# Shaping a minibinder for a bacterial OB-fold protein

The starting design is a 91-residue minibinder that lays one of its strands alongside a strand of its target, a bacterial Zn-ribbon domain-containing OB-fold protein. All structures here are models, and every effect on binding is computed from them, not measured.

Target sequence: MKMADTPKKVKERKLTDYKYPIPDPDPYTSGPFWEGAKEGKLMLPRCEDCNRAHWYPRIICPFCYSRSISWFEASGEGTLYTFAVQQRAFAPGWSEEGPYVTCYIDLNEGDRMFGVLLGGADIEPWDLFKKIGSKCKIEFVKANDDVHVPFWRLAE

Starting design: GYKVFAINVDPNALPIFELVPADPDEPLAYLDEDENILYVRVRRGKRFTETVDGLDVEAELDDDGRLVIIVTYPDGSETLIFMRIPADDDN

In silico complex, binder last:
């Protein structure tokens, strides 16, 4: 018999309410990104030969094919490029939350990142359309003890 | 010119969408059933409605560069894509 009797730390354990898919990090190609995510930092790869950052971390620069890649802490900011209102469930149970909004963000450091726009579903779509080009900030959400996942939010 | 969107319509996958290179010989809406990718072609000042293998597709790109694509799935749920297209894009 389980009694909910109980340590008074119950409220803090609601960190396990994560409902989105959990990525499977590849430490060889993207380890520094996932380490940074645990600290609330957006780490990006940058080519030391052409000085361009890229998204989808790779061991070879997608622009000049150099293998000289370093990692730096990015601003965690960008602008809203596009969005989609999704009424289709991604997985069983998602439809109970109602619609969600996905987006592409133009990073301040260059390149473009796909993600979920937190709070976007609470904005009427044509009002959200007026926010295309507006500043967004990254927000890392703890999915489990090992993985923090990037999401985006309008900066207001 | 045409803008082409690739939309993942697999019911078990994240419905990712992206702008892809145009193919001038493709129809306005086309489903690659093997990949579950719906391709939608849009052009400024045009609107169309098509049904492709049970997917209802409505797309409009107006003269002000406001793009909306609406995909309605067989269960009645929708994906609505919104984008601003600059006037000089790909001329």
């Amino acid at each position: 018999m389980k009694m909910a009797d109980t340590p008074k730390k119950v409220k803090e354990r609601k960190l396990t309410d994560y409902k989105y898919p959990i990525p499977d990090p590849d430490p060889y190609t993207s380890g520094p990104f996932w380490e940074g995510a645990k600290e609330g930092k957006l780490m990006l790869p940058r080519c030391e030969d052409c000085n361009r950052a890229h998204w989808y971390p790779r061991i070879i620069c997608p622009f000049c094919y150099s293998r000289s890649i370093s990692w730096f802490e990015a601003s965690g900011e960008g602008t809203l490029y596009t969005f989609a209102v999704q009424q289709r469930a991604f997985a069983p149970g998602w439809s109970e939350e109602g619609p969600y909004v996905t987006c592409y963000i133009d990073l301040n450091e260059g390149d473009r990142m796909f993600g979920v726009l937190l709070g976007g579903a609470d904005i009427e779509p044509w009002d959200l359309f007026k926010k295309i080009g507006s500043k967004c900030k990254i927000e890392f959400v703890k999915a489990n003890d090992d993985v923090h996942v990037p999401f985006w939010r309008l900066a207001e | 010119g045409y803008k082409v969107f690739a939309i993942n319509v697999d019911p078990n996958a994240l419905p990712i969408f992206e702008l892809v290179p145009a193919d001038p010989d493709e129809p306005l809406a086309y489903l690659d059933e093997d990949e579950n990718i719906l391709y939608v072609r849009v052009r400024r000042g045009k609107r169309f409605t098509e049904t492709v293998d049970g997917l209802d597709v409505e797309a409009e790109l107006d003269d002000d560069g406001r793009l909306v694509i609406i995909v309605t799935y067989p269960d009645g749920s929708e994906t609505l894509i919104f984008m601003r297209i600059p006037a000089d894009d790909d001329n």

The binder's pairing strand uses Glu78, Leu80 and Phe82 to make backbone hydrogen bonds with the target's Gln87, Val85 and Phe83, respectively. Binder Phe82 also reaches a hydrophobic patch formed by the target's helical residues Pro125, Trp126 and Phe129. A binder loop runs past target Arg88, Phe90 and Phe114 into the binder's second strand, where Phe17 meets target Tyr104.

Each round makes a substitution in the incumbent, the best design so far.

## The loop and the interface strands

Round 1. Binder Phe17 rests against target Thr82, Phe83, Ala84 and Tyr104, and its backbone hydrogen-bonds to Tyr104. What does F17G do?

Prediction: Binding is expected to weaken, so the starting design stays. Gly17 only grazes target Tyr81, Thr82 and Tyr104. The binder shifts, bringing its Leu14, Pro15 and Ile16 to target Tyr100, Thr102 and Thr82, but these contacts apparently cannot replace the missing ring.

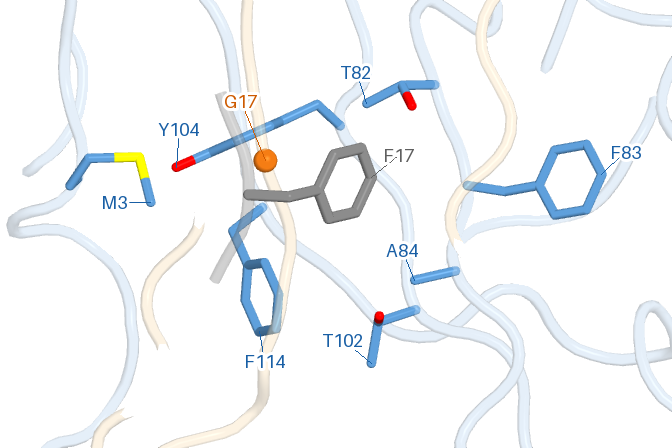
F17G near target Thr82, Phe83, Ala84 and Tyr104, with the old side chain gray, the new one orange and target residues blue. In every panel, a dashed line is a polar contact in that particular model; only those that persist from model to model count as bonds in the text.

Round 2. In the binder's loop, Asp10 hydrogen-bonds through its backbone to target Arg88. How does D10W fare?

Prediction: Computed binding is essentially unchanged, and Asp10 stays. Trp10 merely brushes Arg88, without the hydrogen bond, which suggests that this bond contributes little.

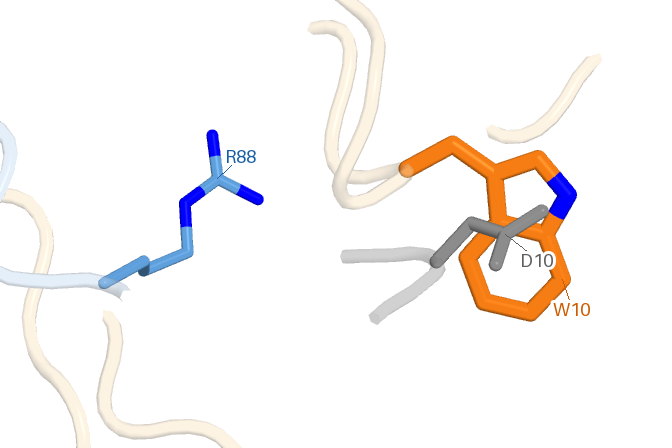
D10W beside target Arg88.

Round 3. Binder Tyr73, on the strand preceding the pairing strand, lies against target Arg88 and hydrogen-bonds to it. What follows from Y73W?

Prediction: Modelled affinity holds about level, and the substitution is not kept. Trp73 still leans on Arg88 but loses the hydrogen bond. A new bond from binder Pro11's backbone to Arg88 may compensate, as may contact between binder Ser77 and target Gln87.

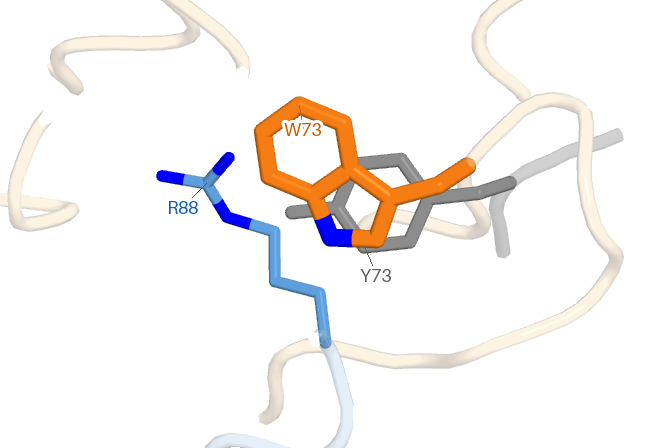
Y73W next to target Arg88.

Round 4. Binder Leu80 pairs backbones with target Val85 and also presses against it. What is the effect of L80I?

Prediction: The substitution is expected to make little difference, so leucine remains. Ile80 preserves the backbone bond but gives up the packing, while binder Ser77 reaches target Gln87. The pairing may matter more here than the side chain's branching.

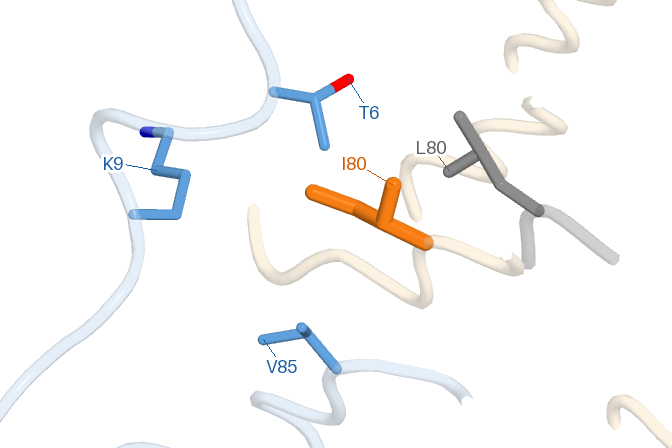
L80I with target Thr6, Lys9 and Val85.

Round 5. Leu19, on the binder's second strand, has no lasting contact with the target. What happens with L19K?

Prediction: Predicted binding is about the same, and the incumbent stands. Lys19 also fails to engage the target, probably explaining why a charge is tolerated. Binder Met83 loses contact with target Tyr81 at no evident cost.

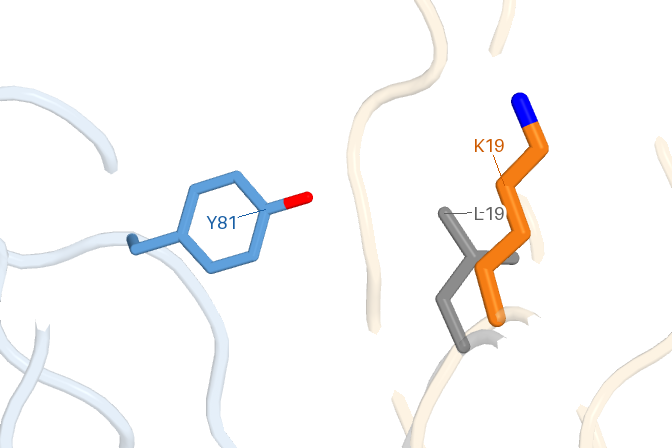
L19K and target Tyr81.

Round 6. Val9 in the binder's loop only skims target Arg88. How does V9I compare?

Prediction: There is no clear change in predicted affinity, and valine stays. Ile9 makes a backbone hydrogen bond to Arg88, but its extra carbon seems to find nothing useful to cover.

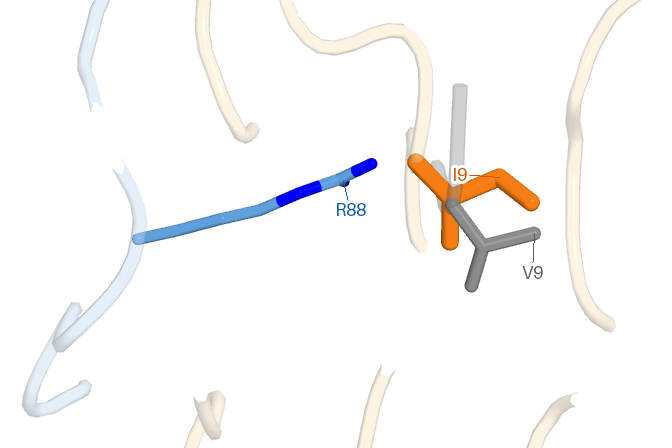
V9I near target Arg88.

## The pairing strand and its surroundings

Round 7. Binder Phe82 nestles among target Phe83, Pro125, Trp126 and Phe129, with backbone bonds to target Thr82 and Phe83. What does F82L bring?

Prediction: Predicted affinity falls, and the substitution is dropped. Leu82 keeps the same partners, while binder Pro15 and Leu80 gain contact with target Tyr100 and Pro125, so the contacts alone do not explain the loss. A broad, flat ring plausibly fills this aromatic patch better than leucine.

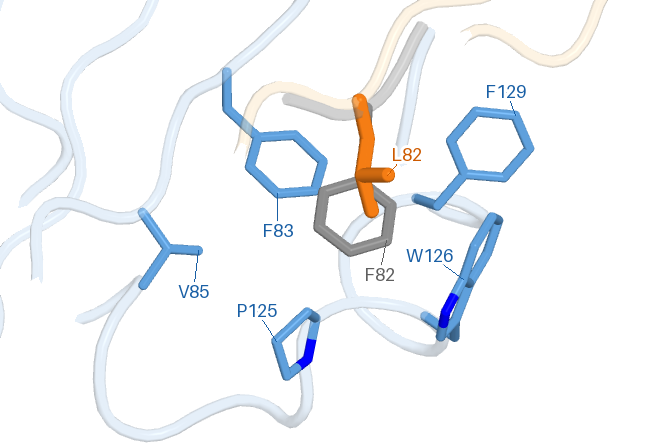
F82L among target Phe83, Pro125, Trp126 and Phe129.

Round 8. Binder Glu78 pairs its backbone with that of target Gln87. What comes of reversing its charge with E78R?

Prediction: Predicted binding is improved, and E78R joins the incumbent. Arg78 retains the pairing and adds a hydrogen bond from its backbone to Gln87, which binder Ser77 now touches too. The strand may sit more snugly. A positive charge might also suit nearby target Asp5, although no salt bridge appears.

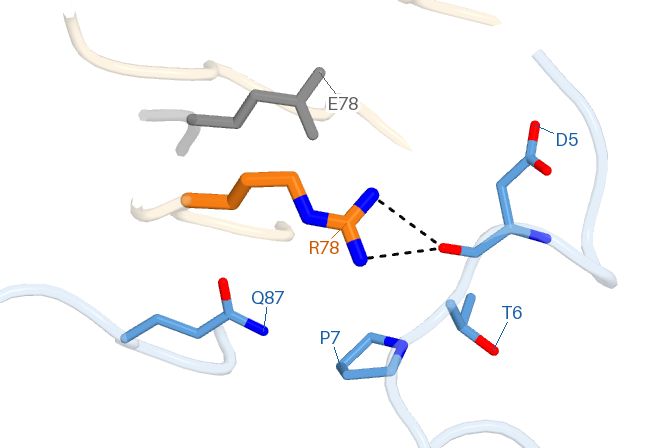
E78R with target Asp5, Thr6, Pro7 and Gln87.

Round 9. Next along the binder's strand, Thr79 touches target Gln86 and hydrogen-bonds to it. How does T79Y fare?

Prediction: This substitution is expected to hurt and is set aside. Tyr79 lies against target Ala84 and Gln86 without the hydrogen bond. The binder's loop loses its Val9 and Asp10 backbone bonds to target Arg88, and its Pro11 replaces Leu14 against target Phe90. Despite added binder packing on target Gln87, a small hydroxyl side chain appears to fit better than a bulky one.

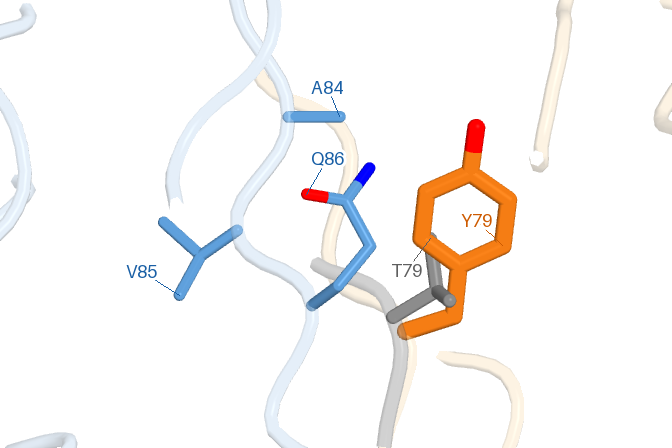
T79Y alongside target Ala84, Val85 and Gln86.

Round 10. Ala13 in the binder's loop makes glancing contact with target Phe90. What does A13V do?

Prediction: Modelled binding hardly moves, so alanine remains. Val13 just grazes target Arg88, and binder Leu14 picks up target Tyr100. The position seems too peripheral for a little extra hydrophobic surface to count.

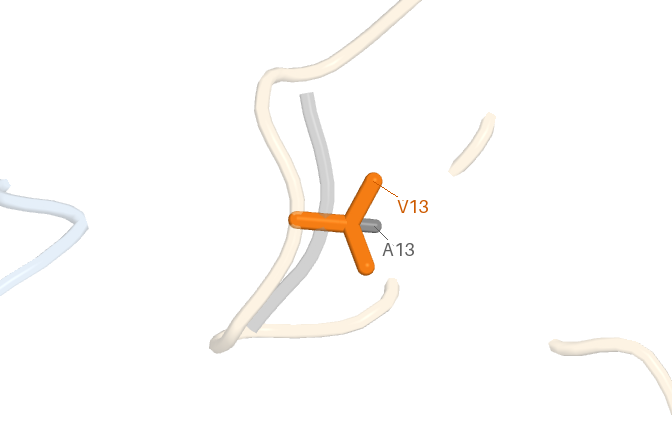
A13V, with no target residue close enough to be drawn.

Round 11. Binder Phe82 holds its ring against target Phe83, Pro125, Trp126 and Phe129. What if F82Y adds a hydroxyl?

Prediction: Predicted binding is effectively unchanged, and phenylalanine stays. Tyr82 reproduces both the packing and the backbone bonds. Taken with F82L, this suggests that the patch favors an aromatic ring and is indifferent to the hydroxyl.

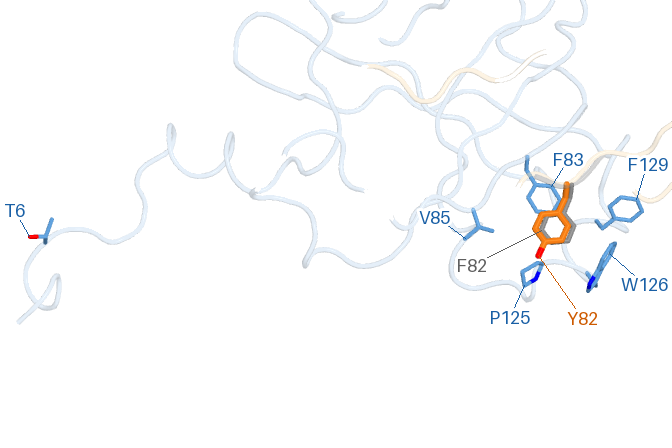
F82Y among target Phe83, Pro125, Trp126 and Phe129.

## The other strands and the loop

Round 12. Glu58, on the binder's sixth strand, makes no consistent target contact. What follows from the charge reversal E58K?

Prediction: It is expected neither to help nor to hurt, and is not adopted. Binder Arg78 gains a side-chain hydrogen bond to target Gln87, but Lys58 finds no partner, so its charge probably matters little.

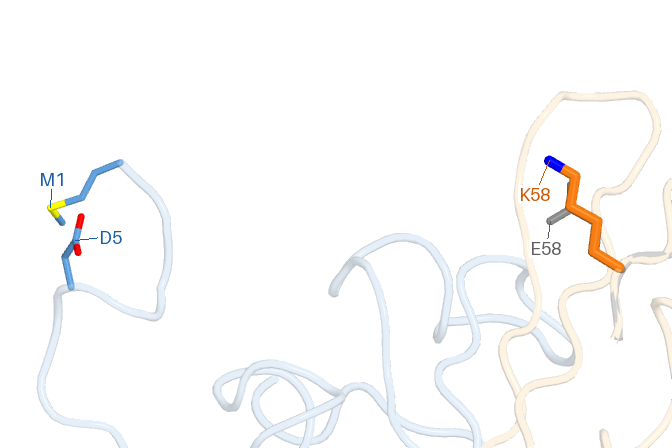
E58K with target Met1 and Asp5.

Round 13. The ring of binder Phe17 covers target Thr82, Phe83, Ala84 and Tyr104. How does F17I compare?

Prediction: Predicted binding is reduced, leaving the incumbent in place. Ile17 keeps only the backbone bond to Tyr104. Contacts around target Gln87 rearrange, costing binder Arg78 its added backbone bond, and binder Arg84 reaches target Ile132. As with glycine, the likely problem is lost ring packing, which a shorter, branched side chain does not restore.

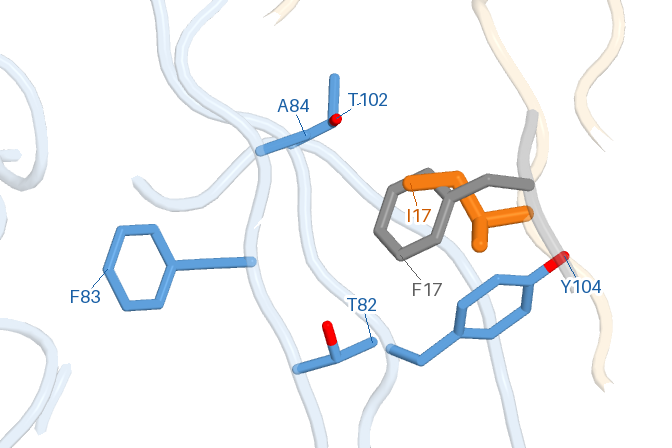
F17I near target Thr82, Phe83, Ala84 and Tyr104.

Round 14. In the incumbent, binder Tyr73 leans on target Arg88. What happens with Y73Q?

Prediction: Computed affinity stays roughly where it was, and tyrosine is retained. Gln73 has no stable target contact, and the binder shifts, losing loop contacts with target Arg88 and Phe90. Binder Ser77 now hydrogen-bonds to the backbone of target Ala89, and binder Leu80 meets target Gln87, perhaps offsetting those losses.

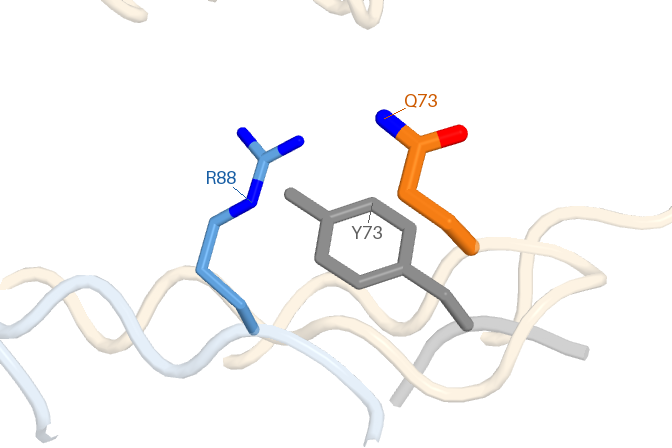
Y73Q beside target Arg88.

Round 15. Ala59, on the binder's sixth strand, has no regular partner on the target. What is the effect of A59W?

Prediction: Modelled affinity falls, so alanine stays. Trp59 gains no partner either, and binder Leu14 loses its hold on target Phe90. The contacts explain little, though the large indole may disturb the binder's own packing.

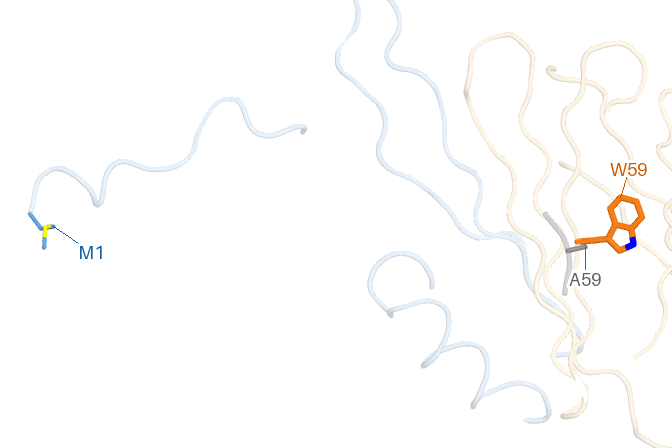
A59W and target Met1.

Round 16. Neighboring binder Glu60 also lacks any persistent target contact. What does E60A bring?

Prediction: No real change in binding is expected, and the incumbent stands. Ala60 likewise stays out of the interface, suggesting that the carboxylate plays little part there.

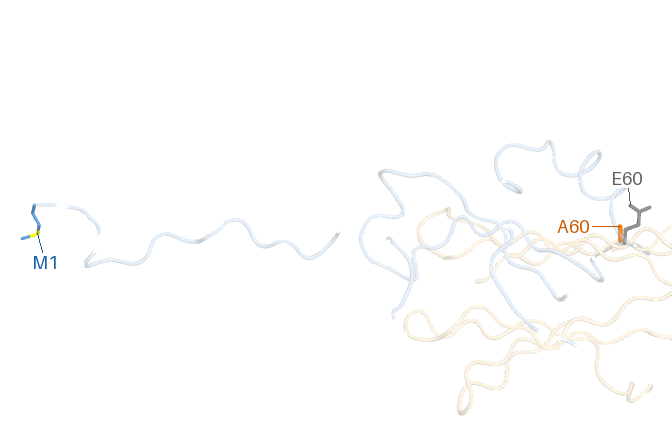
E60A with target Met1.

Round 17. Binder Phe17 sits against target Thr82, Phe83, Ala84 and Tyr104. What if F17Y adds a hydroxyl?

Prediction: Predicted affinity rises, and F17Y is carried forward with E78R. Tyr17 still packs against Thr82, Ala84 and Tyr104 and keeps its backbone bond to Tyr104. Its hydroxyl now hydrogen-bonds to Thr82 and the backbone of Phe83. Tyrosine seems to supply the ring that glycine and isoleucine lack while satisfying polar groups at its tip.

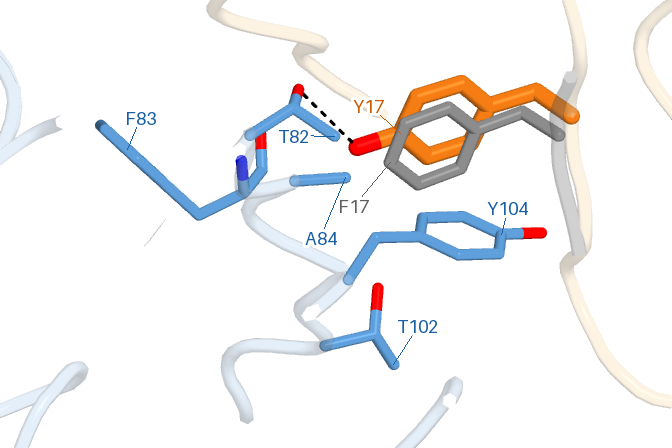
F17Y near target Thr82, Phe83, Ala84 and Tyr104.

Round 18. In the incumbent, binder Val9 hydrogen-bonds through its backbone to target Arg88. How does V9F fare?

Prediction: Predicted binding is sharply reduced, and the substitution is discarded. Phe9 makes no lasting target contact, and binder Tyr17 loses its bond to the backbone of target Phe83, although binder Leu14 gains target Tyr100. Since isoleucine is tolerated here, the ring's bulk or shape may distort the loop that leads into Tyr17.

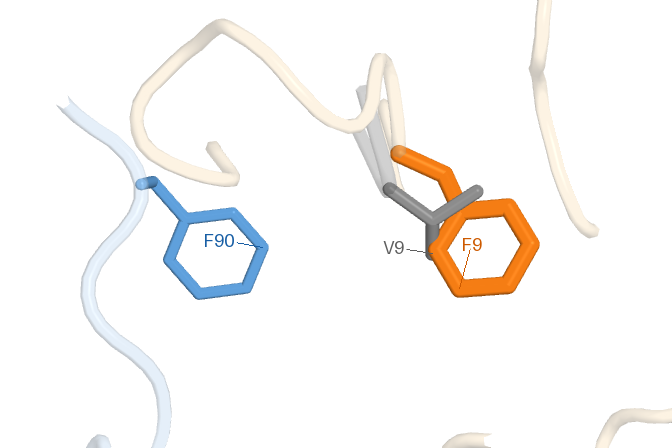
V9F with target Phe90.

## The whole interface

The best design overall combines E78R and F17Y. Its predicted binding is far better than the starting design's, and its interface is modelled with confidence.

Final design: GYKVFAINVDPNALPIYELVPADPDEPLAYLDEDENILYVRVRRGKRFTETVDGLDVEAELDDDGRLVIIVTYPDGSRTLIFMRIPADDDN

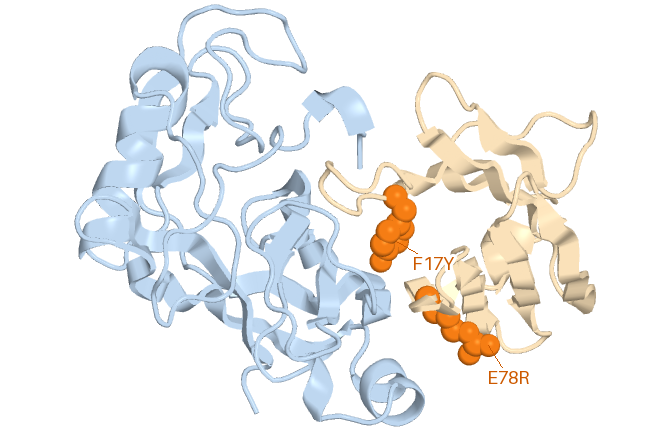
The final complex, with the target pale blue, the binder pale orange and the side chains from F17Y and E78R as orange spheres.

The predictions favor a binder that pairs its backbone at positions 78, 80 and 82 with the target stretch from Phe83 to Gln87. Along that binder strand, they prefer arginine to glutamate at 78, the small hydrogen-bonding threonine to tyrosine at 79, and an aromatic ring at 82 facing target Pro125, Trp126 and Phe129. At binder position 17 they favor tyrosine, whose ring meets target Tyr104 while its hydroxyl reaches target Thr82 and Phe83.

The models argue against giving up the rings at binder positions 17 and 82, and against bulky aromatics at 59, 79 and especially 9, where valine or isoleucine suits the loop. The substitutions tried at binder positions 10, 13, 19, 58, 60, 73 and 80 leave predicted binding about the same.